The starting design is a 65-residue minibinder that lays two helices against a mobilization protein from Sphingobacterium, or possibly one domain of it.

Target sequence: MIAKIIEGRSFGGCVGYALKKDSEIIHVNGLRTDSAKTITQDFNFQRMLNPRLGKAVGHIILSWNTEDKNKLNNDIMLSAAKRYLSKLDIRDTQCLMVRHHDRQHDHIHIIFNRVNDHGKTISNSNQRYKSFKACKELNALYGFKQSEGKRNVNRGRLKGNDLTKYQIYDTVKAGKRPQ

Starting binder: MKKKLSAKEELHEYIVPLLMAIKKALLNAISEAQKKGDKKGEKRYNKLNEKFLEEAKKVIKELNQ

A model of the two together, with the target as the first chain:
Amino acid sequence: MIAKIIEGRSFGGCVGYALKKDSEIIHVNGLRTDSAKTITQDFNFQRMLNPRLGKAVGHIILSWNTEDKNKLNNDIMLSAAKRYLSKLDIRDTQCLMVRHHDRQHDHIHIIFNRVNDHGKTISNSNQRYKSFKACKELNALYGFKQSEGKRNVNRGRLKGNDLTKYQIYDTVKAGKRPQ
Amino acid sequence: MKKKLSAKEELHEYIVPLLMAIKKALLNAISEAQKKGDKKGEKRYNKLNEKFLEEAKKVIKELNQ
Repeated sequence: MIAKIIEGRSFGGCVGYALKKDSEIIHVNGLRTDSAKTITQDFNFQRMLNPRLGKAVGHIILSWNTEDKNKLNNDIMLSAAKRYLSKLDIRDTQCLMVRHHDRQHDHIHIIFNRVNDHGKTISNSNQRYKSFKACKELNALYGFKQSEGKRNVNRGRLKGNDLTKYQIYDTVKAGKRPQ
Repeated sequence: MKKKLSAKEELHEYIVPLLMAIKKALLNAISEAQKKGDKKGEKRYNKLNEKFLEEAKKVIKELNQ
């Protein structure tokens, strides 16, 4: 299992994309579910509680290796996604989880409000690092395939926040390295 | 120790929990009506929810001025 953190656009854009054909809602919290329009309205209502937060949209994609296909069902994927959010301290907020049946990979779109149920901001500080760590821990817990890649770097001598570099490396794969 | 909050922030701490509690109760009522196939109840609670959201938006806008 790997995670891709998507920079938030509008809630309408993210919800509309997530609810395209061949999609399945597997979890909802704090939202009406009768349409993409009402889901978007409910997200936009809660963001009004903290209008100073310009980037209120949280969007994360969890993707599984095709070798894990026989281990996957809605309950297992939902369980992993809930633990993933907990490890990132994403709690007490509106959340929509939509499963997509890709030709190659199963994946879940997680859309959440960074303005929580109390009108407070959910921090995204070090989120890429926390995401990488969460995925590695959950892969061990569930027996999911780890990212294909090179041998692990010795973390005992990492300085500063070099862990962010290793998170980017693992998610991009070997080959070309963006800067 | 007392937090140093603006008057807006203090009012947010009193009003926002009340608005969110009402919103959650309406959402739960809609969800329960849907599970039971109670279309009349669902329609009624959806109307109440729309009216609540309309007035709550006005309150939130005033709190943020």

The structures are computed, as is every effect described here, and nothing has been measured in a laboratory.

The binder covers a hydrophobic patch on a target helix, formed by Phe45, Met48 and Leu49. Its first helix contributes Val16, Met20 and Lys23, and its second Leu53, Ala56, Lys57, Ile60 and Lys61. Along the neighbouring loops, binder Glu13 forms a salt bridge with target Lys120, and binder Glu50 with target Arg32. Each step modifies the template, the best design so far.

Step 1, N46L+E50F, is predicted to diminish binding sharply. Binder Asn46 grazes target Arg32 and Glu50 pairs with its charge, which neither hydrophobic replacement can do. The variant has no reliable placement, so its contacts are unknown.

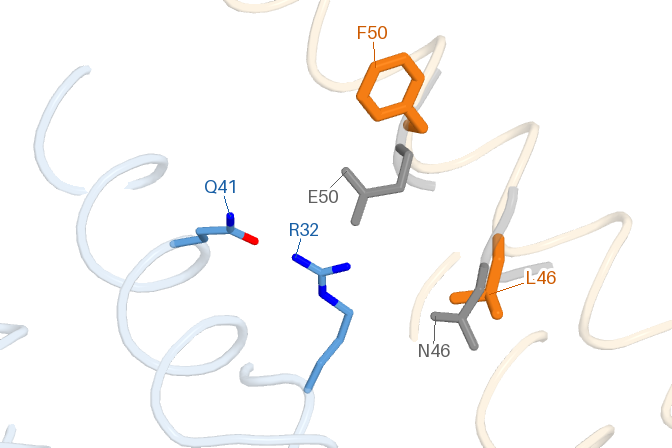
N46L+E50F near target Arg32 and Gln41, with old side chains gray, new ones orange and target residues blue. These views use one predicted model apiece and draw its polar contacts as dashes; the text counts only contacts that most of the models share.

Step 2, E50Q+L53Y+A56K+N64L, is expected to give a much weaker binder. It neutralizes the partner of target Arg32 and puts larger, more polar side chains against target Phe45. Either could explain why no convincing complex emerges.

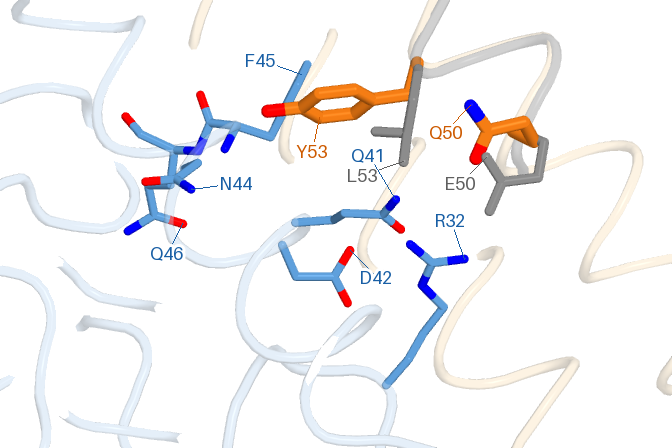
L53Y and E50Q, overlaid on the template's pose, near target Arg32 and Phe45.

With E50F+A56E+K61L+N64Q, step 3 is also predicted to diminish binding greatly. The salt bridge to target Arg32 is again impossible, and a carboxylate replaces the methyl group beside target Phe45. Burying charge is costly, though the uncertain pose leaves the cause open.

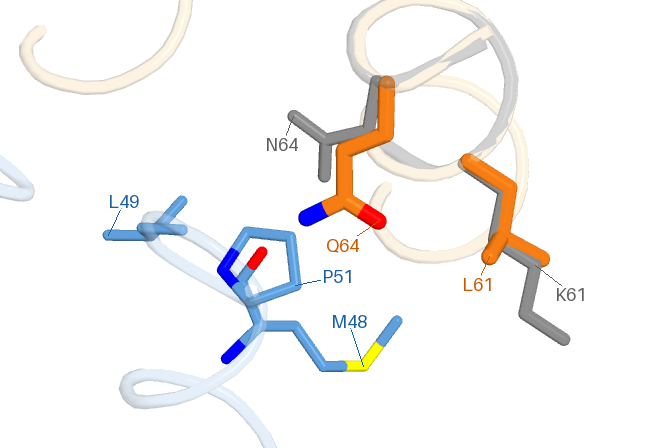
N64Q and K61L, overlaid on the template's pose, near target Met48, Leu49 and Pro51.

Step 4, E13R+V16E+L27E+K61R, is expected to produce a far weaker binder. No dependable pose is found. Plausibly, binder Arg13 repels target Lys120, while the new glutamates suit neither target Leu49 nor the Gly30 to Arg32 loop, where hydrophobic side chains sit in the template.

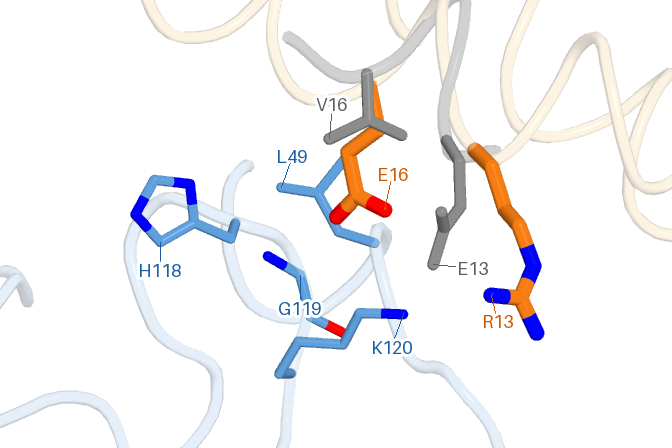
V16E and E13R, overlaid on the template's pose, near target Leu49 and Lys120.

In step 5, E50L+A56Q+K57E+I60S is predicted to diminish binding severely. The template's Ile60 spans target Phe45, Met48 and Leu49, which a small polar serine could hardly cover. The partner of target Arg32 goes too, and the binder cannot be placed with confidence.

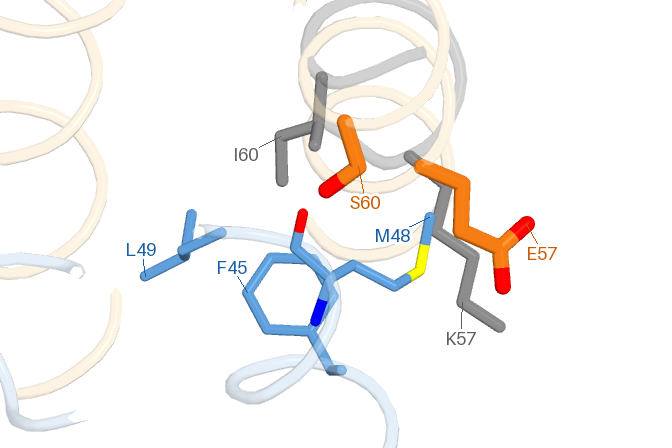
I60S and K57E, overlaid on the template's pose, near target Phe45, Met48 and Leu49.

Step 6, N46Y+A56P, is expected to make a much weaker binder. The tyrosine gains hydrogen bonds to target Arg32 and Asp34, and the proline still meets target Phe45, but the binder's Glu50 salt bridge disappears. Proline may distort the second helix, and new contacts alone do not guarantee a better design.

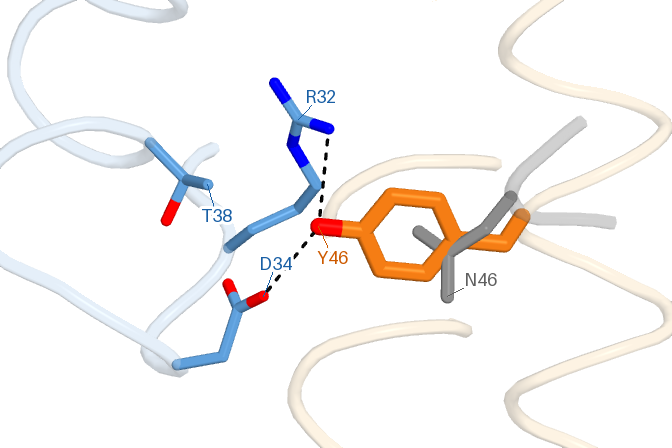
N46Y near target Arg32, Asp34 and Thr38.

Step 7, E13H+L27M, is predicted to diminish binding substantially. Histidine loses the salt bridge to target Lys120. Methionine reaches only target Leu31, whereas leucine also covers Gly30 and Arg32. Both ends of the first helix's contact surface seem to loosen, and the starting design remains the template.

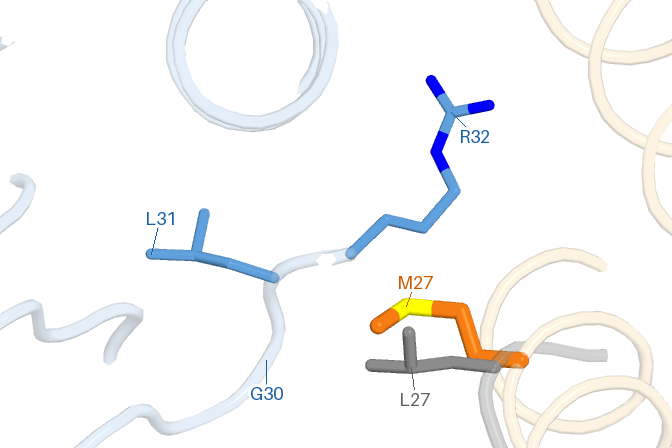
L27M beside target Gly30, Leu31 and Arg32.

Step 8, H12Y+M20Q+L53V+K61L, is expected to yield a stronger binder. Where histidine only brushes target Leu49, binder Tyr12 hydrogen-bonds to its backbone. Gln20 keeps methionine's contact with Leu49 and adds hydrogen bonds to target Gln46 and the backbone of Asp117, so an amide seems well suited to this boundary between hydrophobic and polar surface.

Binder Val53 stays on target Phe45, while Leu61 gives up the contact with target Met48. Binder Lys23 gains a salt bridge to target Asp42, although it also nears the like charge of Arg32. No substitution can be credited alone, and all four enter the template.

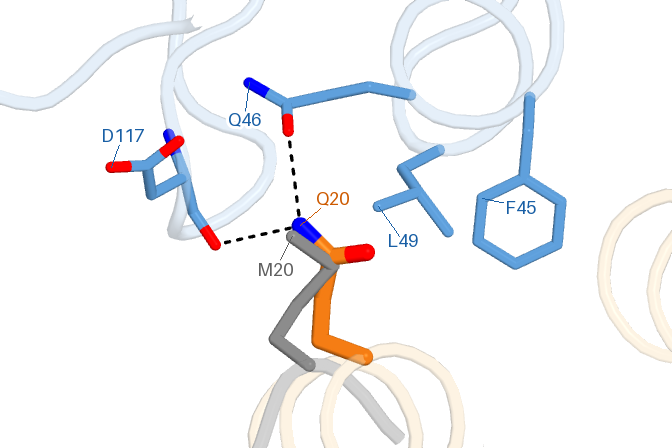
M20Q among target Phe45, Gln46, Leu49 and Asp117.

Step 9, Y12V+V16H+L27E+V53F, is predicted to diminish binding steeply. Valine cannot supply tyrosine's hydrogen bond to target Leu49, and phenylalanine may crowd target Phe45. With no trustworthy pose, these remain conjectures.

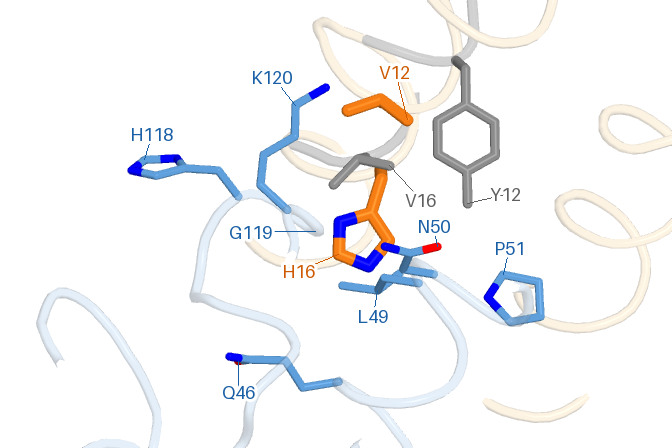
Y12V and V16H, overlaid on the template's pose, near target Leu49, His118 and Gly119.

From L19S+V53T in step 10, a far weaker binder is expected. Serine still skims target Phe45 and Leu49, and threonine still meets Phe45, so local contacts explain little. Hydroxyl groups may suit this patch and the binder's helices poorly. Elsewhere, the binder loses polar links to target Arg32, Asp34 and Asp42.

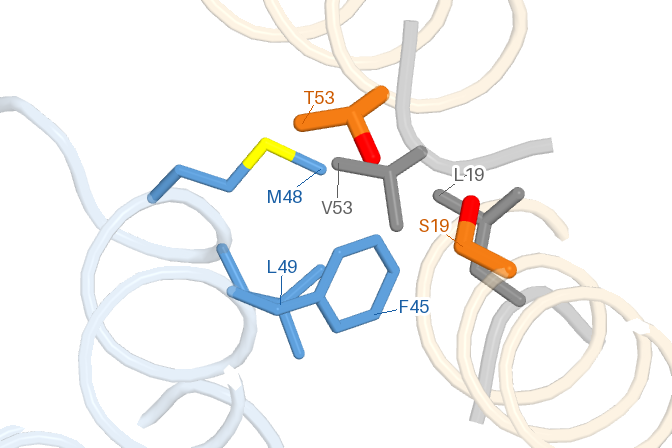
V53T and L19S near target Phe45, Met48 and Leu49.

Step 11, I30Y+I60V, is predicted to boost binding. Isoleucine at binder position 30 hardly reaches target Arg32, but tyrosine lies against both Arg32 and Asp34, as suits a broad ring with a polar tip. Binder Asn46 gains a hydrogen bond to Asp34, and binder Gln34 shifts its own to target Thr33. Val60 keeps target Met48 but lets go of Leu49 and Pro51. The gain may therefore come from the loop, though neither substitution is tested alone. Both join the template.

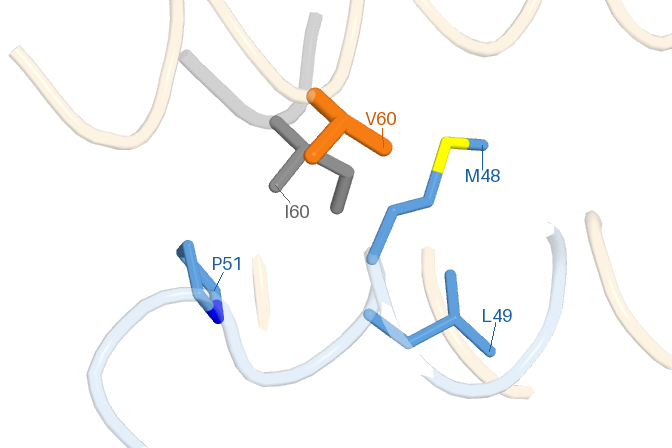
I60V near target Met48, Leu49 and Pro51.

Step 12, E9L+E13D+L19F+K23R, is expected to give a weaker binder. Binder Asp13 and Arg23 preserve the old charges, yet the salt bridges to target Lys120 and Asp42 both vanish. Reach and shape appear to matter as well as charge. Neither Leu9 nor Phe19 adds a firm contact.

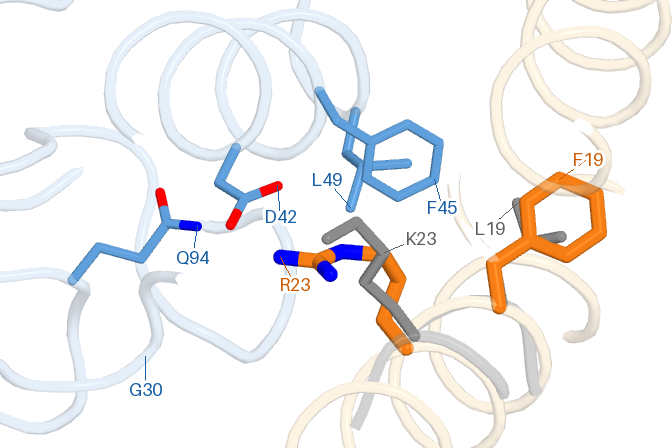
K23R and L19F near target Asp42, Phe45 and Leu49.

In step 13, L27S+N49R+A56V+N64T is predicted to diminish binding. Binder Ser27 loses target Gly30, Arg49 leaves target Arg32, and Tyr30 comes off the same loop. Thr64 only grazes target Pro51. Val56 adds contact with target Met48, apparently too little to compensate.

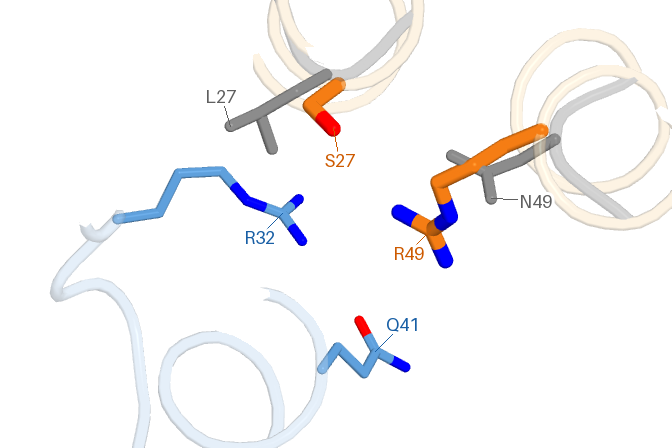
L27S and N49R near target Arg32 and Gln41, with the old binder overlaid on the new pose.

Step 14, K23D+L27K+Y30I+N46M, is expected to make a much weaker binder. Binder Lys27 takes over the salt bridge to target Asp42 but sits near the positive Arg32. Ile30 and Met46 make no lasting contact, abandoning target Arg32 and Asp34, which supports a role for polar groups along this loop.

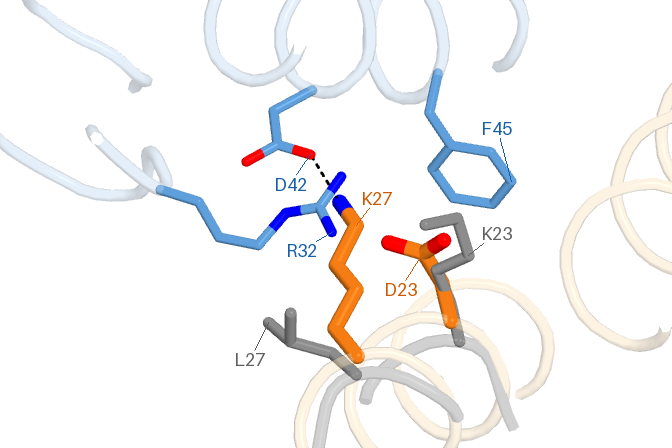
L27K and K23D near target Arg32, Asp42 and Phe45, with the old binder overlaid on the new pose.

For step 15, E13M+V16A is predicted to diminish binding. Methionine cannot pair with target Lys120, and alanine loses valine's light touch on target His118 and Gly119. The missing salt bridge is the likelier cause.

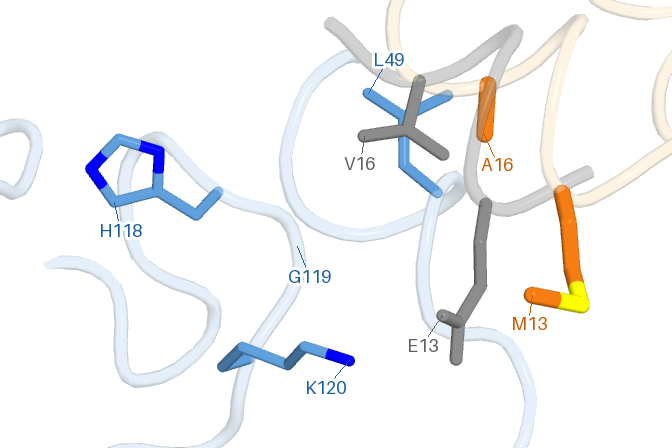
V16A and E13M near target Leu49, His118, Gly119 and Lys120.

Step 16, N46S+N64Q, is predicted to leave binding about the same. Serine preserves the hydrogen bonds to target Arg32 and Asp34. Glutamine stays against target Pro51 and adds a hydrogen bond to the Met48 backbone, while binder Phe52 loses target Phe45. These polar exchanges seem tolerated, but the template is unchanged.

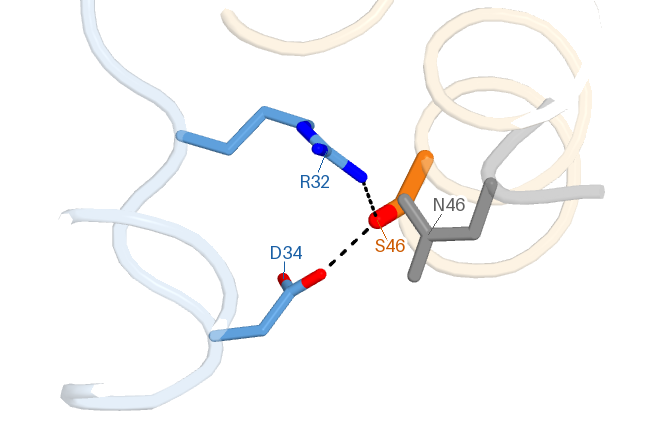
N46S beside target Arg32 and Asp34.

Step 17, Y12H+E13S+L19R+N49K, is expected to produce a far weaker binder. It removes the side chains bonded to target Leu49 and Lys120, and brings positive charge toward both the hydrophobic patch and target Arg32. No credible pose remains to distinguish these explanations.

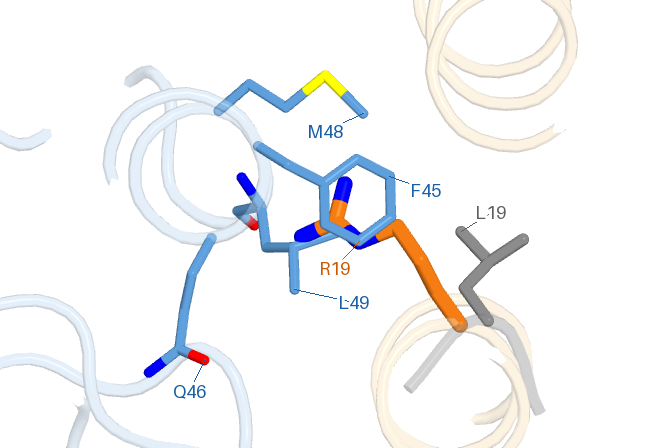
L19R, overlaid on the template's pose, near target Phe45, Gln46, Met48 and Leu49.

The best design is the template from step 11, carrying H12Y+M20Q+I30Y+L53V+I60V+K61L. It has a confidently modelled interface and is expected to be a much stronger binder than the starting design.

Final binder: MKKKLSAKEELYEYIVPLLQAIKKALLNAYSEAQKKGDKKGEKRYNKLNEKFVEEAKKVVLELNQ

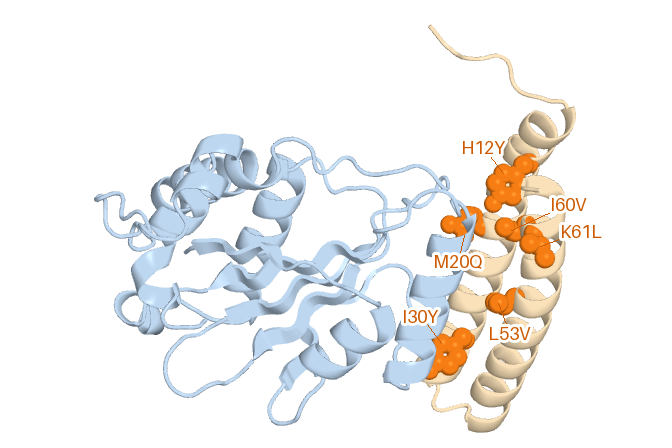
The final complex, with the target pale blue, the binder pale orange and side chains that differ from the start as orange spheres.

The predictions favor nonpolar cover for target Phe45 and Met48, supplied by binder Phe52, Val53, Ala56, Val60 and the aliphatic stem of Lys57. Around that center they favor polar groups with the right reach: binder Tyr12 for the target Leu49 backbone, Gln20 for target Gln46 and Asp117, Glu13 for target Lys120, and Lys23 for target Asp42. The target loop around Arg32 and Asp34 is best served by leucine at binder position 27, tyrosine at 30 and a small hydrogen-bonding residue at 46.

The predictions disfavor new charges or hydroxyls against the hydrophobic patch, proline within the second helix, and replacing binder Glu13 or Leu27. Every variant replacing binder Glu50 also fares badly, although it is not among the final contacts. Because the substitutions always come in groups, each of these preferences is an inference.